The target is an ImmA/IrrE family metallo-endopeptidase from Microbacteriaceae.

Target sequence: MHAELLDLPIIFRDDLPDPEMVACYSDEHEAVFVRSNLHAAVERCAIAHEIVHFEHSDVGTNDLQEERADRIAARRLIRPSRLEHLSITTEDPAVFALELNVTEKIMRVYMRMIRQGRIRRYG

Starting nanobody, numbered sequentially along the chain: QVQLVESGGGLVQAGGSLRLSCAASGFTFKPPIMAWYRQAPGKEREWVAAIEVFRGSTKYADSVKGRFTISRDNAKNTVYLQMNSLKPEDTAVYYCYVLTLRSYWGQGTQVTVSA

Modelled complex:
């Protein structure tokens, strides 16, 4: 996993205060805090998202930074050749998300990039 | 010896405002998350607002969104909760919460909103 290549510890916990907060980065502890007992796809996408903020030293609440983090996470998590293979038999984003072990949100971000010409569609 | 000291609670009429403060001391580093919770009599403690220190992002429970503002004073290591347009339903003990590798709670400050 990309976090392991960065030597970035992932610490699971159940005491994150905001119910919608699934992960956050702690600069002081040089670690990512992740809510325990997440569905695997949610966990995987949340970690990838926080790694992008870490790599870019993102500060503040900013929709553009959130959108960039989602785009980069989606590019890292979704292999074009696997999506191409699945697309032969379906066009359903929910099926893609399940098969590729990502959230529907991240899958839709990836597909939006294809429609916008940022990523070439295979197949 | 970590200490969280809340202040600023009290009695206020509906529609009024209060500003709660939580002074955090004894930390050797800035906590990554600081938050406010509240607990009304006979109810479970509920999350109100949080600030993520690294990114500076703020989040709010739906019941207080638009009325409450969480902020932090970097120089004083203090978190604030500005509470505007208070309703009787906001009556509760408000707790400061700090999350590091451990979780820490303040002793609470009473907020009472009268009709």
């Amino acid at each position: 996993m990309h976090a392991e290549l960065l030597d970035l510890p992932i610490i699971f916990r159940d005491d994150l205060p905001d119910p919608e907060m699934v992960a956050c980065y702690s600069d002081e502890h040089e670690a990512v805090f992740v809510r325990s007992n997440l569905h695997a796809a949610v966990e995987r996408c949340a970690i990838a998202h926080e790694i992008v903020h870490f790599e870019h030293s993102d500060v503040g609440t900013n929709d553009l930074q959130e959108e960039r983090a989602d785009r980069i996470a989606a590019r890292r998590l979704i292999r074009p050749s696997r999506l191409e293979h699945l697309s032969i038999t379906t066009e359903d984003p929910a099926v893609f998300a399940l098969e590729l072990n990502v959230t529907e949100k991240i899958m839709r971000v990836y597909m939006r990039m294809i429609r916008q010409g940022r990523i070439r569609r295979y197949g | 010896q970590v200490q969280l000291v809340e202040s600023g609670g009290g009695l206020v009429q509906a529609g009024g405002s209060l500003r709660l403060s939580c002074a955090a001391s004894g930390f050797t580093f800035k906590p990554p998350i600081m938050a406010w919770y509240r607990q009304a009599p006979g109810k479970e403690r509920e999350w109100v607002a949080a600030i993520e220190v690294f990114r500076g992002s703020t989040k709010y429970a739906d019941s207080v969104k638009g009325r409450f503002t969480i902020s932090r004073d970097n120089a004083k290591n203090t978190v604030y909760l500005q509470m505007n347009s208070l309703k009787p339903e906001d009556t509760a003990v408000y707790y400061c919460y700090v999350l590091t590798l451990r979780s820490y709670w303040g002793q609470g400050t009473q907020v009472t909103v009268s009709a």

All structures and binding outcomes here are predictions from a computer model, and none has been measured.

The first variant is K30R, in CDR1, where the binder's lysine rests against target E28. The mutation is predicted to be neutral. Arginine keeps that contact and adds a salt bridge to target D27, but charge pairs near solvent often gain little over being hydrated separately, which may apply here. The starting design remains the reference, the best design so far, from which each variant is made.

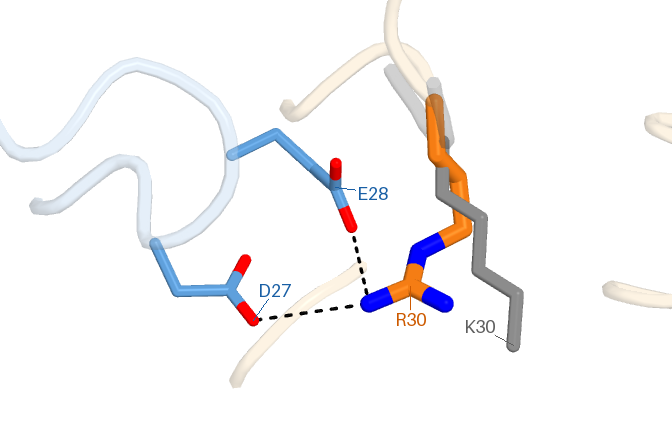
K30R beside target D27 and E28, with the old side chain in gray, the new one in orange and target residues in blue. The close-ups each come from a single predicted structure, whose polar contacts are dashed; the text follows the consensus of the predictions, so the two can differ.

V53T/L101P/R102D changes CDR2 and CDR3 together. Binder V53 has no steady contact, L101 lies against target H29 and F33, and R102 only grazes target R13. Computed binding goes down, and the model cannot place the variant with confidence. Proline removes leucine's reach toward the two rings and restricts the backbone, making it a plausible culprit, although the three mutations cannot be separated.

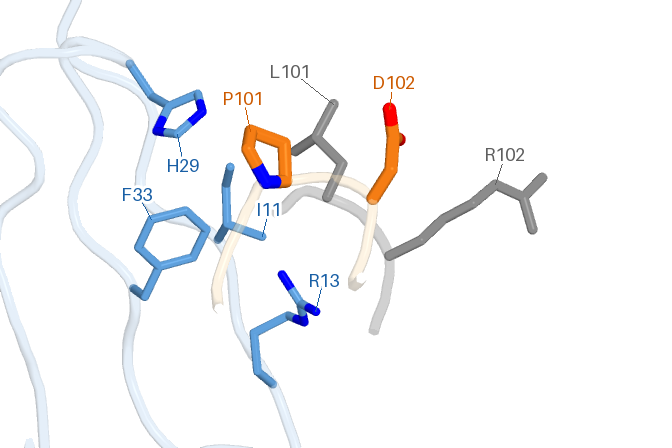
L101P and R102D with target I11, R13, H29 and F33.

In I33W/E52D/F54W, binder I33 starts out touching target P17, M21 and C24. Binder E52 meets C24 and sits near the like charge of target E50, while F54 leans on target Y25 and D27. This variant is predicted to bind far worse, with no dependable pose. Two tryptophans add considerable bulk, perhaps more than the site can hold, and aspartate keeps the negative charge at 52.

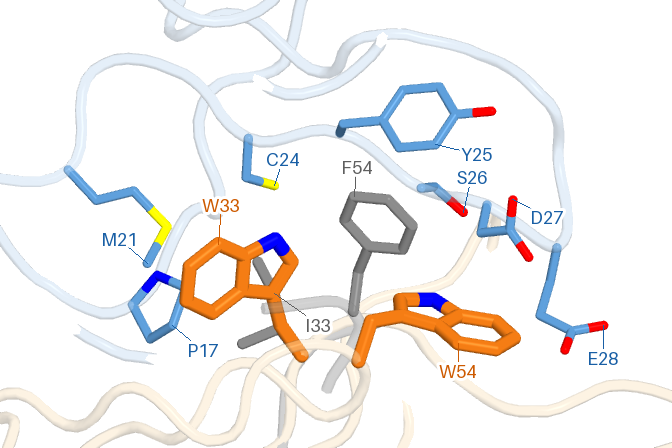
F54W and I33W laid onto the reference pose, with target P17, M21 and C24 through E28.

P32K/Y97D introduces two charges. The binder's P32 nestles against target S26, H29 and F33, and Y97 in CDR3 covers target P17 while hydrogen bonding to the backbone of D15. The calculation strongly disfavors the pair and settles on no clear arrangement. Either charge could be costly, since each would give up water to sit against a largely uncharged surface.

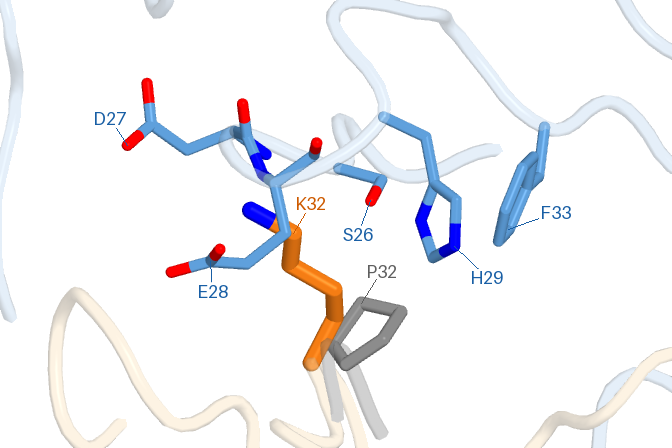
P32K laid onto the reference pose, with target S26, D27, E28, H29 and F33.

Next comes T100S/L101P, at adjacent CDR3 positions. Binder T100 makes a backbone hydrogen bond to target R13, and L101 contacts target H29 and F33. By the model, the variant is much less likely to bind, and its placement is uncertain. Serine could in principle keep a backbone bond, so suspicion again falls on proline, though it has not been tested alone.

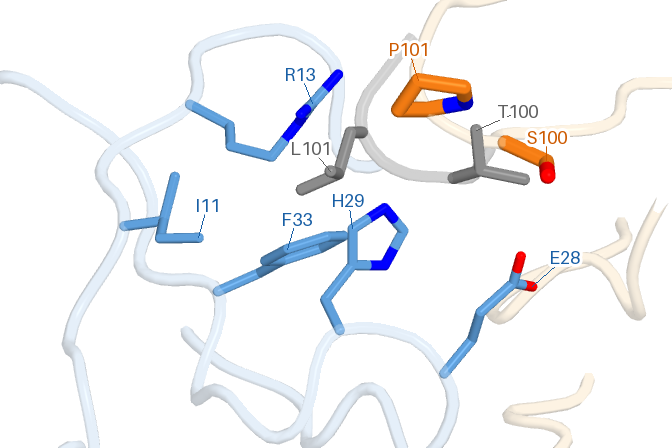
L101P and T100S with target I11, R13, E28, H29 and F33.

Y97G removes the binder side chain that reaches target P17 and the D15 backbone. Computed binding falls sharply, and no reliable pose emerges. As a single mutation, this shows that position 97 matters to the prediction. Glycine probably leaves P17 uncovered and loosens the base of CDR3, but the result does not tell us how large a side chain is needed.

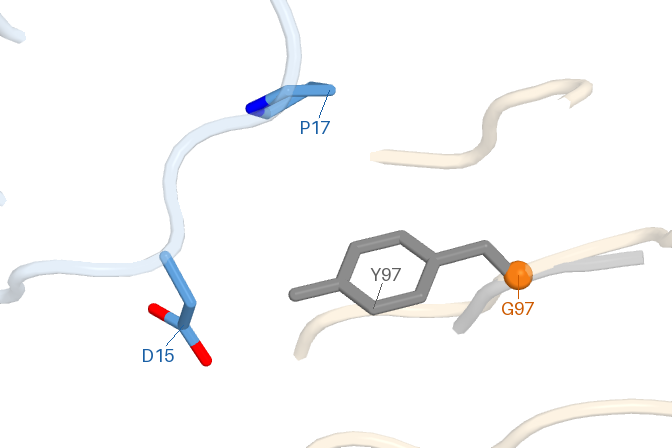
Y97G with target D15 and P17.

A50D alters a small CDR2 residue that also touches target P17. It is predicted to be strongly deleterious, and the model finds no convincing way to dock the variant. A likely reason is that a carboxylate fits poorly into the space of a methyl group, facing a nonpolar proline ring with the target's acidic D18 next door.

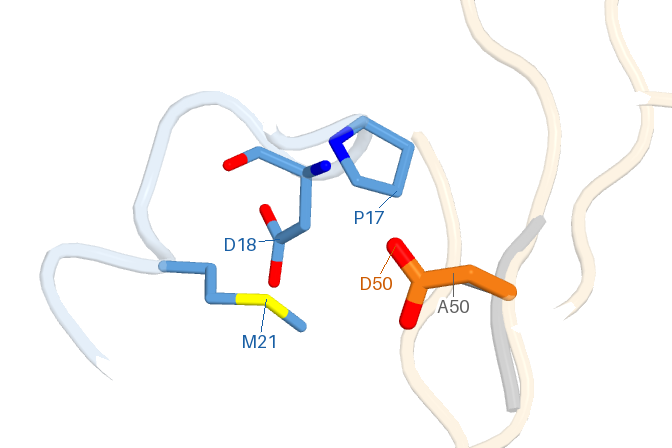
A50D laid onto the reference pose, with target P17, D18 and M21.

L101Y puts an aromatic ring where the binder's leucine meets target H29 and F33. The variant is predicted to bind much worse, and its pose is unresolved. Aromatic neighbors do not guarantee useful stacking: tyrosine is longer, flatter and more polar than leucine, and may not fit the same space.

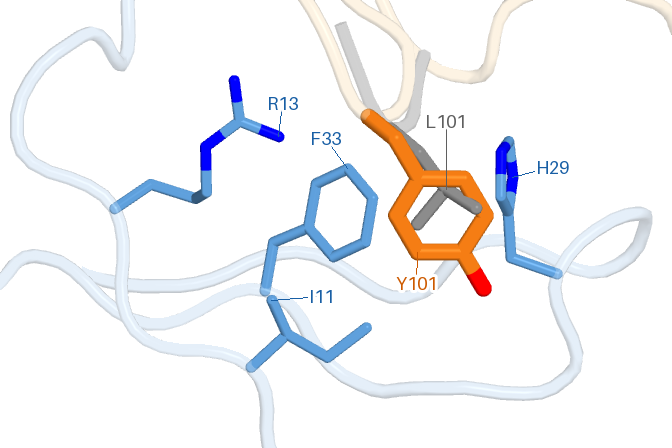
L101Y with target I11, R13, H29 and F33.

F29I/E52S replaces the binder phenylalanine that lies along target E28 and H29, together with the glutamate touching target C24. The calculation disfavors it by a wide margin and gives no trustworthy pose. Removing the charge near target E50 might have been expected to help, but any such benefit is not apparent. The contacts do not reveal which mutation is responsible.

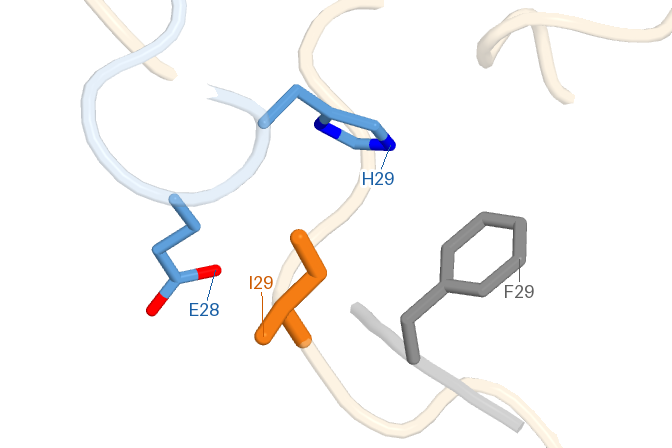
F29I with target E28 and H29.

F29Y/T100S is a pair of conservative changes. It adds a hydroxyl to the binder ring beside target E28 and H29, and takes a methyl from the residue whose backbone bonds to target R13. The model finds this variant less likely to bind and cannot position it securely. The hydroxyl could be awkward to bury, or serine could leave CDR3 more mobile; neither idea is tested separately.

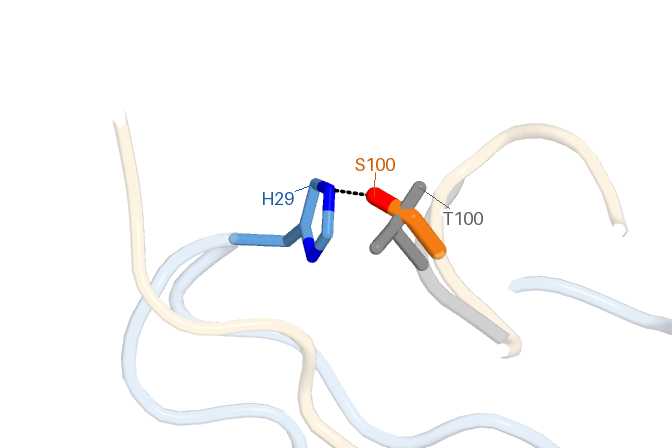
T100S with target H29.

L101G strips away the binder side chain lying against target H29 and F33. Computed binding drops steeply, leaving no well-defined complex. Taken with the tyrosine and proline variants, this suggests that the site needs filling and that leucine has a suitable size and shape.

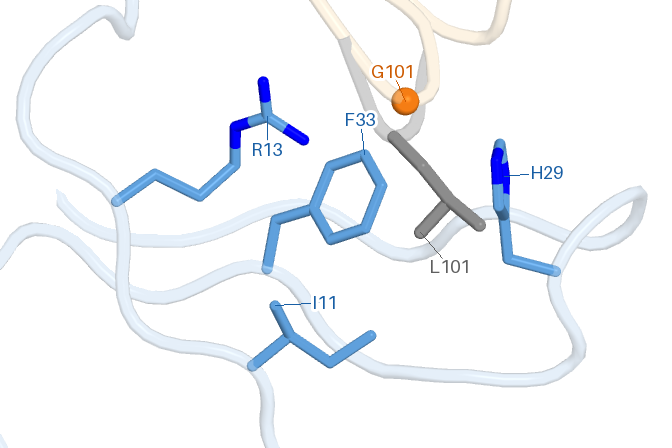
L101G with target I11, R13, H29 and F33.

F29V/I33V/Y97T shrinks three binder side chains. F29 touches target E28 and H29, I33 touches P17, M21 and C24, and Y97 contacts P17 and the D15 backbone. The combination is predicted to be beneficial and becomes the reference. V29 keeps the same partners, V33 retains P17 and M21, and T97 still meets P17 without the bond to D15.

Other binder residues adjust as well. Framework Y37 gains a hydrogen bond to the target's P17 backbone, A50 reaches D18, and W47 leaves P17. Binder P32 trades H29 and F33 for C24. Compact, branched side chains may let the target's P17 loop settle differently while keeping it covered, which glycine at 97 could not do. The credit belongs to the set as a whole.

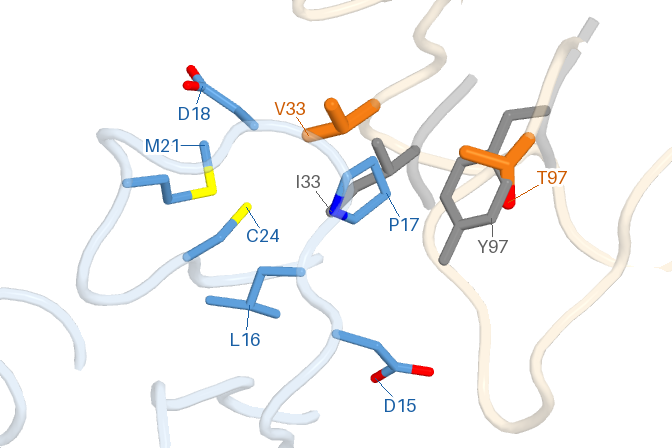
I33V and Y97T with target D15, L16, P17, D18, M21 and C24.

R102H, made on this new reference, changes a CDR3 residue that only brushes target R13. The variant is predicted to bind worse. Histidine makes equally little contact, but elsewhere binder P32 loses target S26 and binder R55 loses a hydrogen bond to the target's T61 backbone. The local contacts do not explain this, and an indirect effect on loop shape is possible.

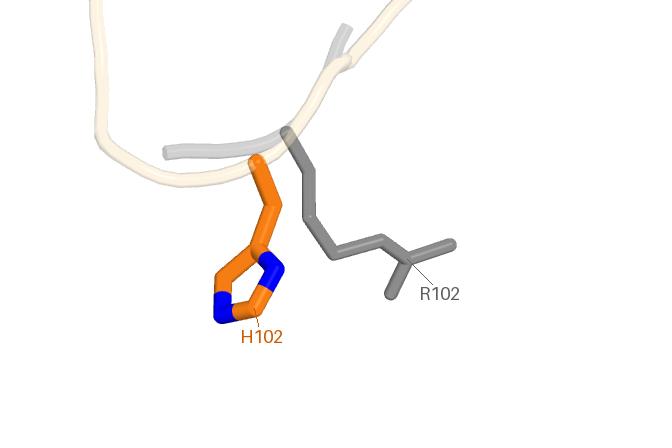
R102H, with no target residue close enough to be drawn.

K30R/V33T combines two CDR1 mutations. Binder K30 now has only a glancing contact with target E28 and H29, while V33 sits against P17 and M21. The pair is strongly disfavored by the calculation, and no firm pose results. Threonine is shaped like valine but brings a hydroxyl to a nonpolar patch. That makes V33T the likelier cause, although K30R was neutral only in a different background.

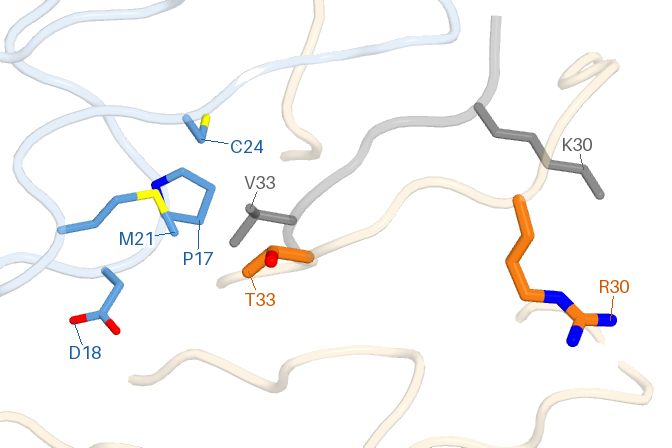
V33T and K30R with target P17, D18, M21 and C24.

R55E/T97S acts on two separate patches. In the reference, binder R55 lies along target T61 and N62, bonds to the T61 backbone and forms a salt bridge with D63, while T97 touches target P17. Computed binding goes down greatly, and the model is unsure where the nanobody sits. Glutamate would face a like charge at D63, and serine lacks a methyl that may help cover P17. Either could contribute.

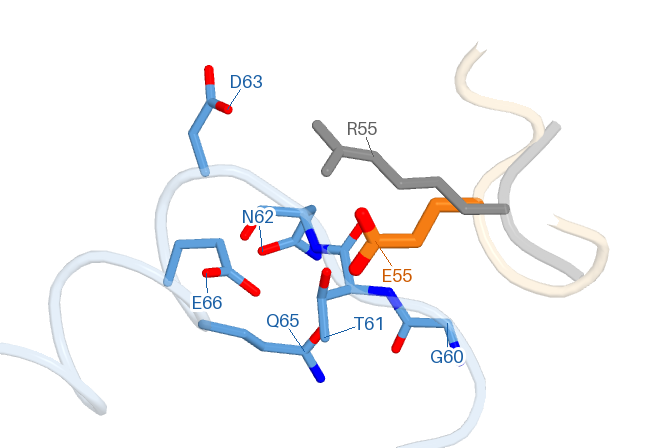
R55E laid onto the reference pose, with target G60, T61, N62, D63, Q65 and E66.

In A50D/V98T/S103Q, binder A50 starts against target D18, V98 is only just in reach of target P17, and S103 hydrogen bonds to target R13 and D15. The variant is far less likely to bind, by the model, and has no credible pose. A50D was already strongly deleterious by itself in the starting design, and here it would put an acid beside D18. Glutamine may also be too long to reproduce serine's bonds.

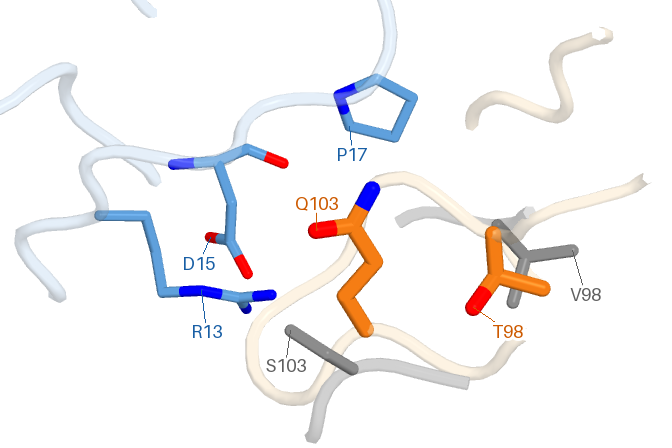
S103Q and V98T laid onto the reference pose, with target R13, D15 and P17.

R55N substitutes a short, neutral amide for the binder arginine that engages target T61, N62 and D63. It is predicted to be highly deleterious, with the nanobody's position left in doubt. In this background, the pose may depend on arginine's reach or on its salt bridge to D63.

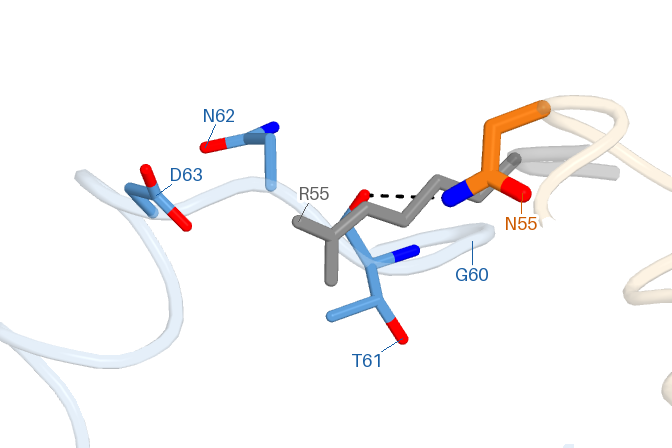
R55N with target G60, T61, N62 and D63.

V98A/T100Q returns to CDR3. Binder V98 has marginal contact with target P17, and T100 now hydrogen bonds to target H29 as well as making its backbone bond to R13. Computed binding goes up, and both mutations enter the reference. A98 remains marginal and Q100 keeps the same bonds, while binder E52 gains target M21 and binder L99 loses C24. These small shifts offer no clear explanation, though the loop may sit more comfortably.

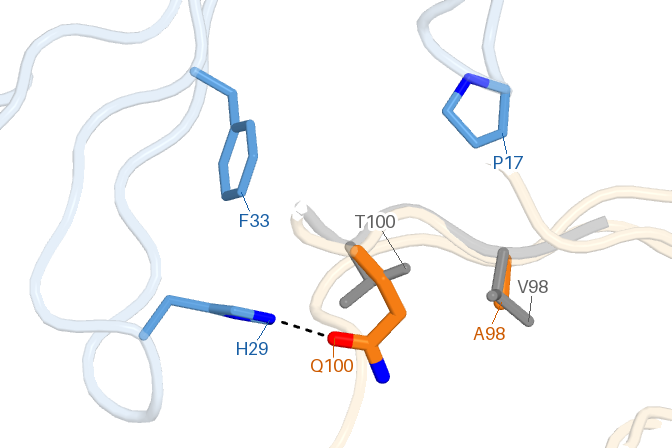
T100Q and V98A with target P17, H29 and F33.

R55N is now tried on the reference carrying A98 and Q100. Here the binder's arginine touches target G60 and T61 and pairs with D63, but has no hydrogen bond to the T61 backbone. This time the variant is predicted to bind better, and it becomes the reference. Asparagine gives up the salt bridge, stays against G60 and bonds to the T61 backbone. The CDR3 mutations may have shifted the pose enough for a short amide to fit. The same mutation can thus have opposite predicted effects in backgrounds that differ only at distant positions.

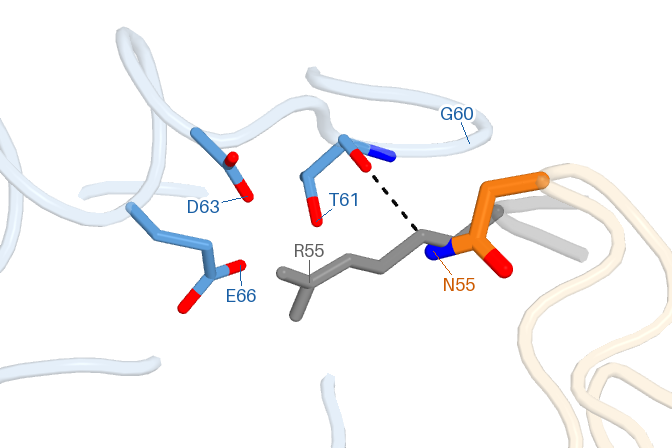
R55N with target G60, T61, D63 and E66.

This last variant is the best overall and carries F29V/I33V/R55N/Y97T/V98A/T100Q. It is predicted to bind far better than the starting design, although confidence in its modelled interface is only moderate.

Final sequence: QVQLVESGGGLVQAGGSLRLSCAASGFTVKPPVMAWYRQAPGKEREWVAAIEVFNGSTKYADSVKGRFTISRDNAKNTVYLQMNSLKPEDTAVYYCTALQLRSYWGQGTQVTVSA

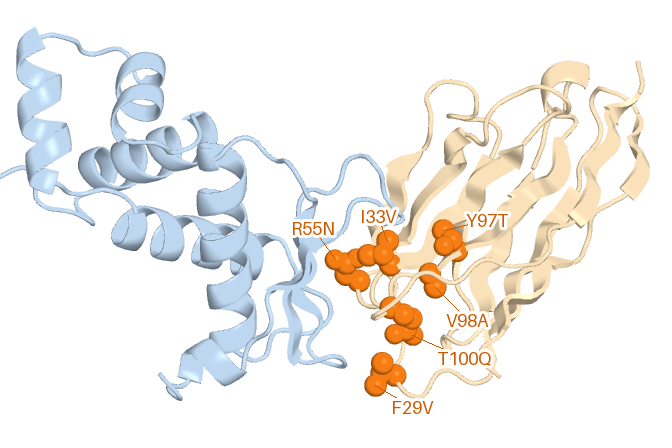
The final complex, with the target in pale blue, the binder in pale orange and side chains that differ from the start as orange spheres.

The predictions favor a binder that surrounds the target's P17 loop with compact, uncharged side chains. Binder V33, A35, T97 and L99 cover P17, Y37 bonds to its backbone, and A50 sits against D18. Around them, binder W47 meets target P19 and E20, V33 and E52 meet M21, and K59 pairs with D18. Aspartate at 50 and glycine at 97 are each disfavored alone. Tryptophan or threonine at 33, and aspartate or serine at 97, also warrant caution, though they appear only in combinations.

At target H29 and F33, the model favors leucine at binder position 101 over glycine or tyrosine, and both proline variants fare poorly. Nearby, it accepts valine at 29, glutamine at 100 bonding to target H29 and R13, and serine at 103 bonding to R13 and D15. Arginine is preferred to histidine at 102 despite making little contact. At target G60 and T61, it favors a hydrogen bond donor at binder position 55, with asparagine preferred to arginine only once A98 and Q100 are present. Overall, the predictions favor close fit and well-placed hydrogen bonds over added bulk or added charge.